The target is threonine dehydratase from Bacillaceae.

Target sequence: MEYSLYKKDGKFPCDVTVDYENMVFTVRDSDTTGEVFNSASEVAEWIKQHWSVDQFQQPDDYYDLMKHLESSLQEEIKYE

Starting antibody Fv (each chain numbered sequentially, with heavy residues marked H:, light residues L: and target residues unprefixed): VH: QVQLQESGPGLVKPSQTLSLTCSFSGFSISDRVIYSGWIRQPSGKGLEWLAYITGLGTKYYNPSLKSRLTISKDTSKNQVSLKITSVTAADTAVYFCARSLIIGIDYWGQGTLVTVSS VL: DIQMTQSTSSLSASVGDRVTITCRASQRIDGFLAWYQQKPGKAVKLLIYYASYLQSGVPSRFSGSGSGTDYTLTISSLQQEDFATYFCQQGLSYPYTFGQGTKLEIK

All structures and binding effects described here are computed predictions, not measurements.

## Variant 1

After the H:Y35N substitution in CDR-H1, does binding to the target go down?

Result: Yes, predicted binding goes down. The tyrosine rests against target S41 and E45 and hydrogen-bonds to E45. The asparagine cannot be placed reliably, so losing those contacts is only a possible cause. The starting design remains the reference, the best design so far.

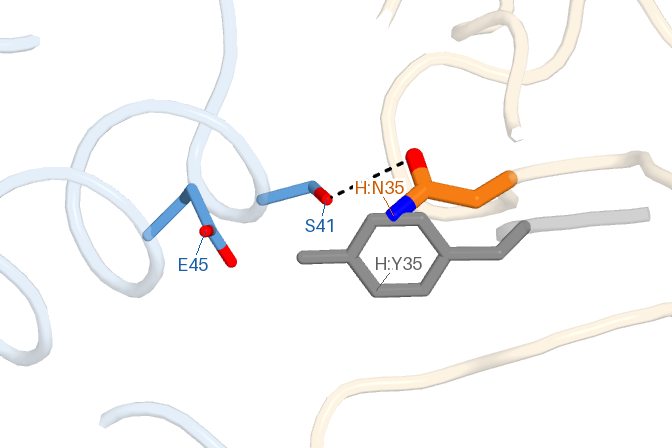
H:Y35N beside target S41 and E45, with the old side chain gray, the new one orange and target residues blue. Dashes in these pictures mark polar contacts in a single prediction; the text counts only contacts that most of the models share.

## Variant 2

After H:I103L in CDR-H3, does the antibody bind more or less avidly?

Result: Far more avidly, the prediction suggests. Isoleucine touches only target E70, whereas leucine also reaches K67 and makes a backbone hydrogen bond to E70. Moving the side chain's branch outward may let the loop settle against this helix. H:I103L is carried forward.

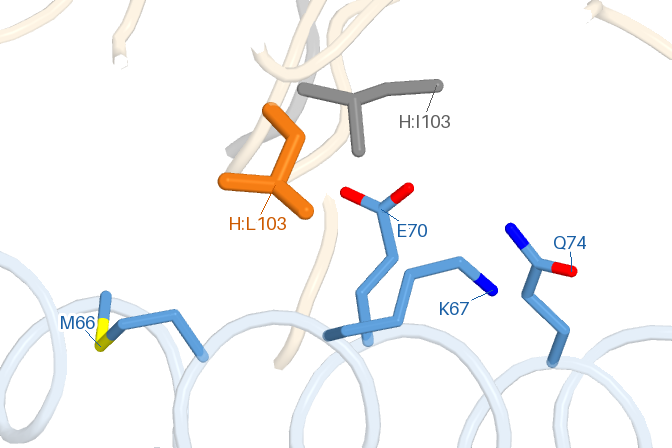
H:I103L with target M66, K67, E70 and Q74.

## Variant 3

Would you expect H:L103Y to loosen the antibody's hold?

Result: Yes, the modelled hold loosens greatly. Leucine fits against target K67 and E70, while the tyrosine's position is uncertain. Its ring may be too bulky here, and the reference keeps leucine.

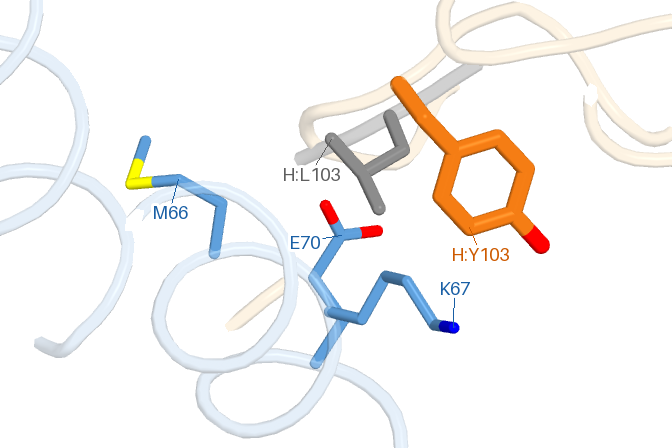
H:L103Y with target M66, K67 and E70.

## Variant 4

Does H:D31K, in CDR-H1, gain or lose affinity?

Result: Neither; computed affinity is about the same. Aspartate touches target I77 and lies near the like-charged E80. Lysine contacts both and hydrogen-bonds to the I77 backbone, but neighbouring H:R32 loses backbone bonds to target A40 and S41, perhaps cancelling the benefit. The substitution is not kept.

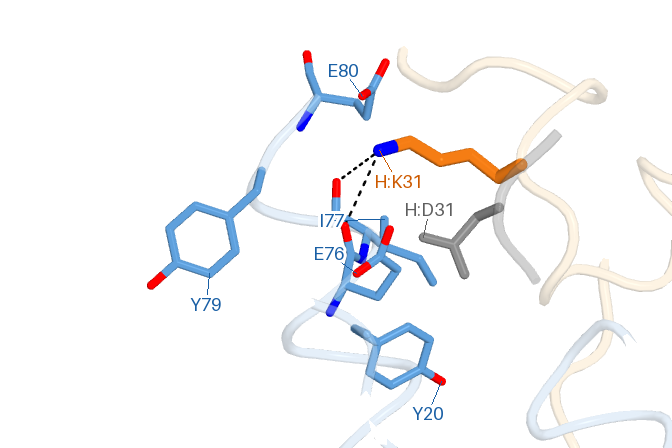
H:D31K with target I77, E80 and nearby residues.

## Variant 5

Were the antibody to carry H:D31N, how would it fare?

Result: It is predicted to bind better than the reference. Neutral asparagine hydrogen-bonds to target E80, plausibly turning a repulsion into an attraction. H:L101 also gains contact with target I77, although H:R32 loses some contacts. H:D31N joins the reference.

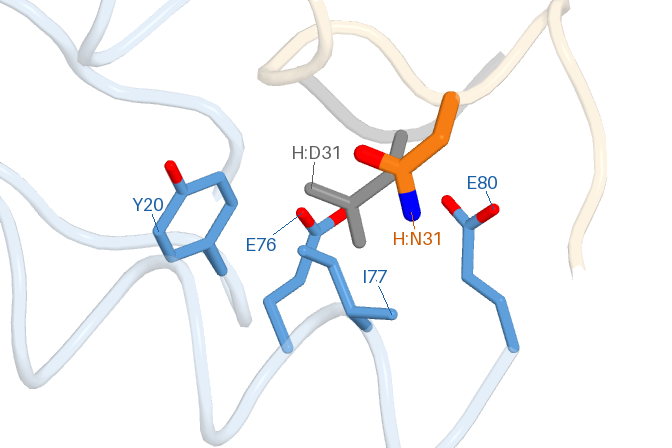
H:D31N with target Y20, E76, I77 and E80.

## Variant 6

Good or bad for binding: L:Y50W in CDR-L2?

Result: Bad, by prediction. Both rings lie against target Y63, M66 and K67, so the larger one finds no new partner. Contacts shift around CDR-H1, hinting that the extra bulk alters how the antibody sits. Tyrosine stays.

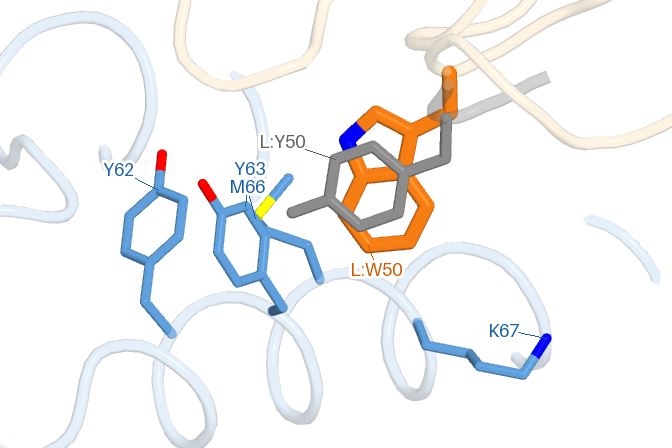
L:Y50W with target Y62, Y63, M66 and K67.

## Variant 7

Does binding drop after L:Y53K in CDR-L2?

Result: Yes, computed binding drops. Either residue touches target K67, so the contacts alone do not explain it. Placing one positive charge beside another may be the cost. The reference is unchanged.

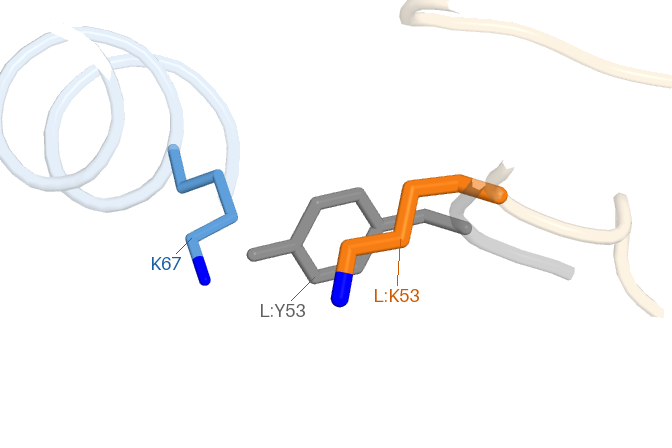
L:Y53K with target K67.

## Variant 8

With H:V33D in CDR-H1, is binding more or less avid?

Result: Much more avid, as modelled. Valine touches target Y20, L73 and I77, and its backbone bonds to S41. Aspartate keeps that bond and the L73 contact, adding hydrogen bonds to the Y20 and S41 side chains and the A40 and S41 backbone. It probably satisfies polar groups at the start of a helix that valine cannot. H:V33D is carried forward.

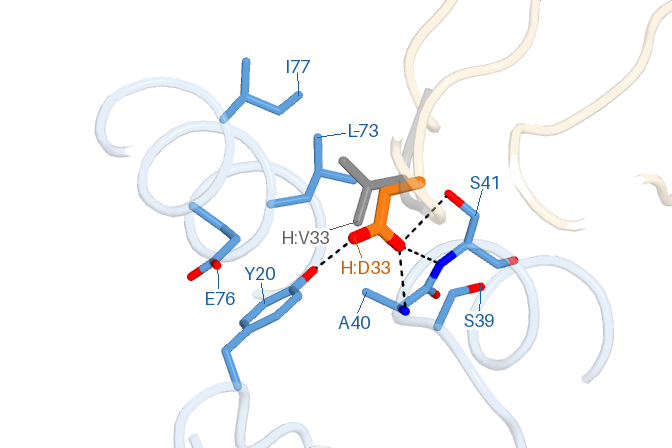
H:V33D with target Y20, A40, S41, L73 and nearby residues.

## Variant 9

Should L:D30N, in CDR-L1, loosen the hold on the target?

Result: No, the predicted hold is about the same. Both residues touch target V53 and hydrogen-bond to its backbone. Asparagine also meets S52 and Y62 without evident benefit, so aspartate stays.

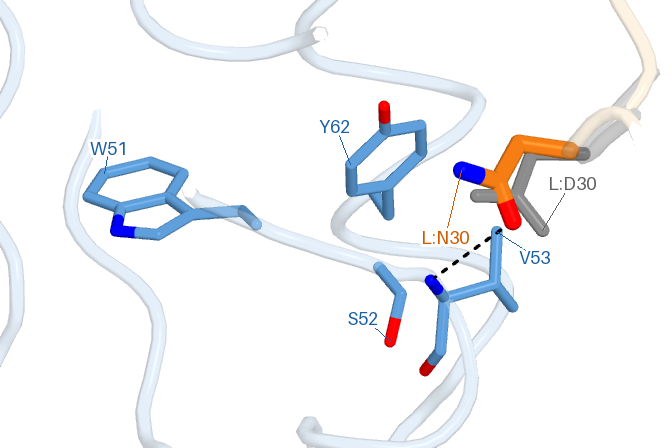
L:D30N with target W51, S52, V53 and Y62.

## Variant 10

Is affinity gained or lost with H:Y60E in CDR-H2?

Result: Neither; expected affinity stays level. Tyrosine leans on target E45, while glutamate finds no lasting partner, suggesting that this contact contributes little. The reference keeps tyrosine.

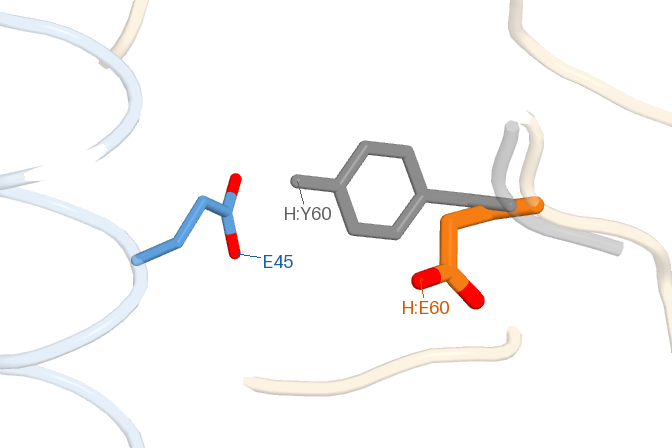
H:Y60E with target E45.

## Variant 11

How would an antibody carrying H:D33F compare with the reference?

Result: It is predicted to fare worse. Phenylalanine spreads across target Y20, M23, F25, S39, L73 and E76 but cannot make aspartate's side-chain hydrogen bonds. Broader packing apparently fails to replace them, and aspartate stays.

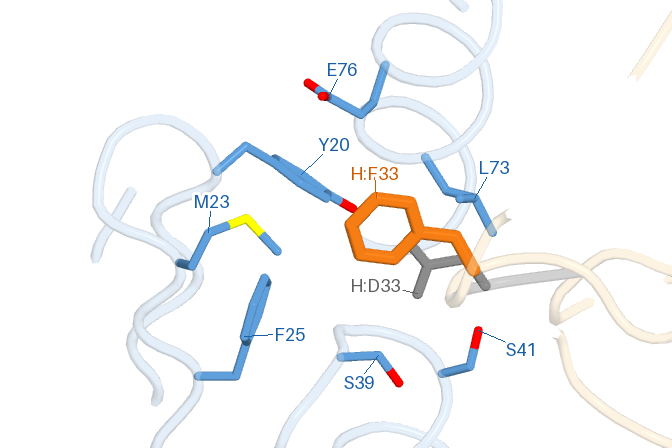
H:D33F with target Y20, M23, F25, L73 and nearby residues.

## Variant 12

Is H:R32H, in CDR-H1, good or bad for binding?

Result: Neither, by prediction. Histidine gives up arginine's packing against target M23, F25 and S39 but retains the hydrogen bond to the N38 backbone. That packing seems dispensable, or is offset by contacts gained elsewhere. Arginine remains.

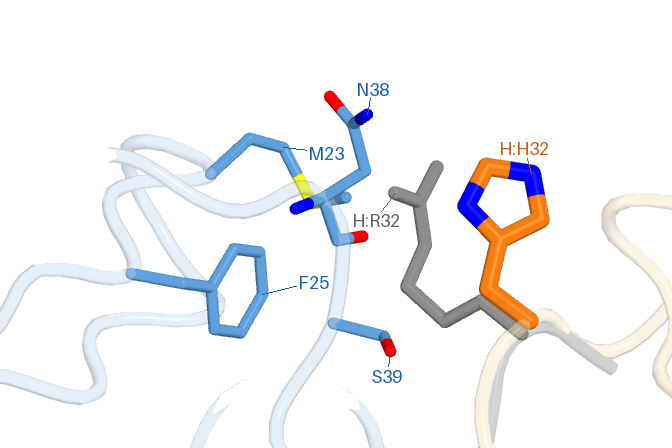
H:R32H with target M23, F25, N38 and S39.

## Variant 13

After H:Y35D, does binding fall?

Result: No, computed binding stays about level. Aspartate loses tyrosine's contacts with target S41 and E45, while H:R32 gains a backbone bond to S39 and H:I102 packs against E70. These gains may compensate, but the contacts do not settle why asparagine fares worse in the starting design. Tyrosine is retained.

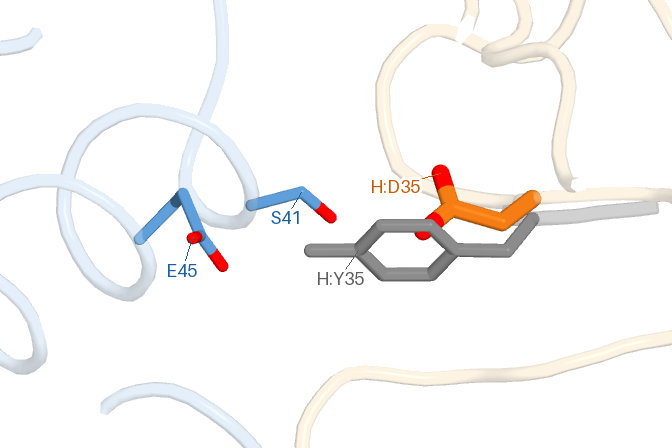
H:Y35D with target S41 and E45.

## Variant 14

Does L:G31I, in CDR-L1, make the antibody bind more or less avidly?

Result: Less avidly, as modelled. Glycine only grazes target Y63, whereas isoleucine presses against it. Among other shifts, H:L101 loses contact with target E70 and H:I102 loses its backbone bond there, so the added bulk may disturb CDR-H3. Glycine stays.

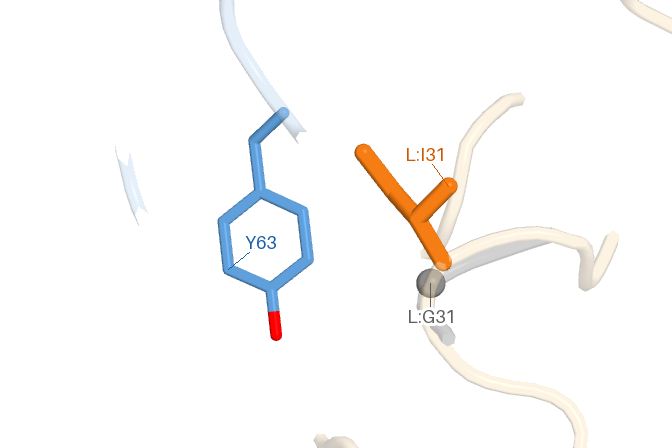
L:G31I with target Y63.

## Variant 15

Would you expect the reversion H:L103I to loosen the hold?

Result: Yes, the predicted hold loosens. Isoleucine still touches target E70 but loses the backbone hydrogen bond, supporting the idea that side-chain shape positions this loop. Leucine is kept.

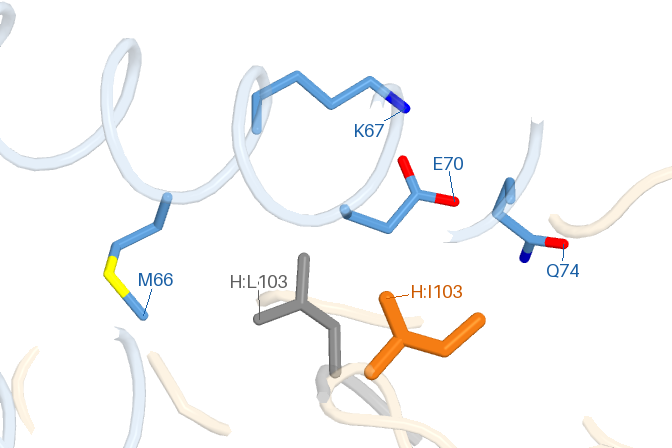
H:L103I with target M66, K67, E70 and Q74.

## Variant 16

Does the H:R32N variant gain or lose affinity?

Result: Neither; modelled affinity is essentially unchanged. Like histidine, asparagine keeps the bond to the target N38 backbone and sheds arginine's packing, so a shorter polar residue appears sufficient. The reference stands.

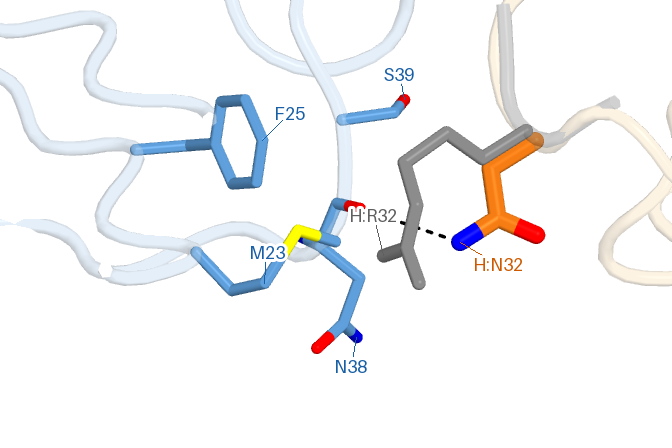
H:R32N with target M23, F25, N38 and S39.

## Variant 17

Were the antibody to carry H:D33L, how would it compare?

Result: It is expected to bind far worse than the reference. Leucine touches target Y20, L73, E76 and I77 and keeps the backbone bond to S41, but the side-chain hydrogen bonds vanish. As with valine and phenylalanine, a nonpolar group probably leaves this polar site unsatisfied. Aspartate stays.

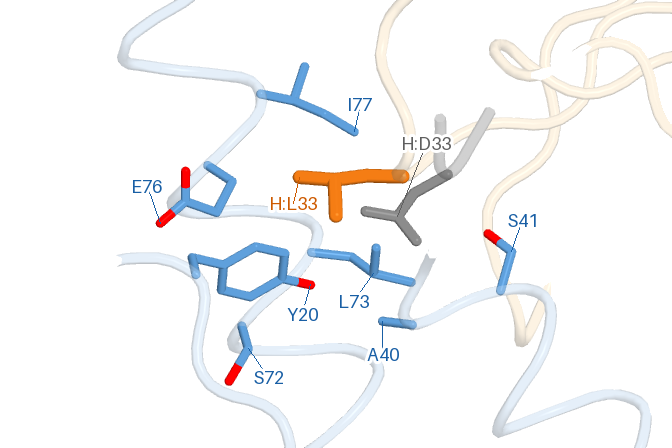
H:D33L with target Y20, A40, S41, L73 and nearby residues.

## Which design is best overall?

The design combining H:D31N, H:V33D and H:I103L is predicted to bind far better than the start, with a confidently modelled interface.

Its sequence: VH: QVQLQESGPGLVKPSQTLSLTCSFSGFSISNRDIYSGWIRQPSGKGLEWLAYITGLGTKYYNPSLKSRLTISKDTSKNQVSLKITSVTAADTAVYFCARSLILGIDYWGQGTLVTVSS VL: DIQMTQSTSSLSASVGDRVTITCRASQRIDGFLAWYQQKPGKAVKLLIYYASYLQSGVPSRFSGSGSGTDYTLTISSLQQEDFATYFCQQGLSYPYTFGQGTKLEIK

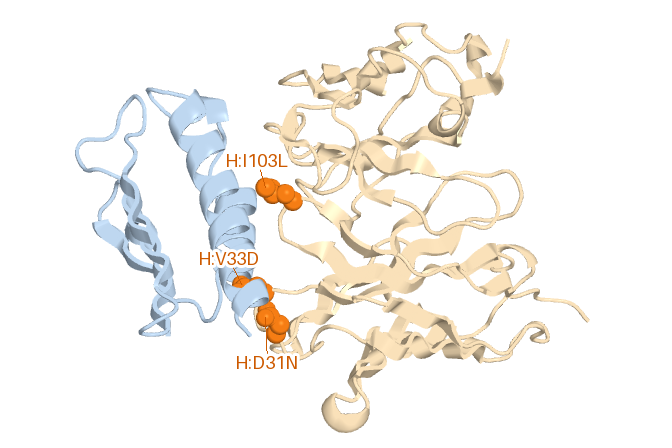
The whole final complex, with the target pale blue, the antibody pale orange and side chains that differ from the start as orange spheres.

## What does this target want from a binder?

The predictions favor aspartate at H:33, hydrogen-bonding to target Y20, A40 and S41, and leucine at H:103, with its backbone bonded to target E70. They also favor neutral, polar asparagine at H:31 beside target E80. On the light chain, they prefer the tyrosines at L:50 and L:53 and glycine at L:31 to the replacements tried.

H:32 and L:30 tolerate other polar residues that keep their bonds to the target backbone, and H:60 tolerates glutamate. Evidence at H:35 is mixed, with neither replacement improving on tyrosine. Nonpolar H:I102 and aromatic L:F32 also pack broadly in the model, though neither is varied.

The predictions argue against nonpolar residues at H:33, isoleucine or tyrosine at H:103, added bulk at L:31 or L:50, and lysine at L:53 beside target K67.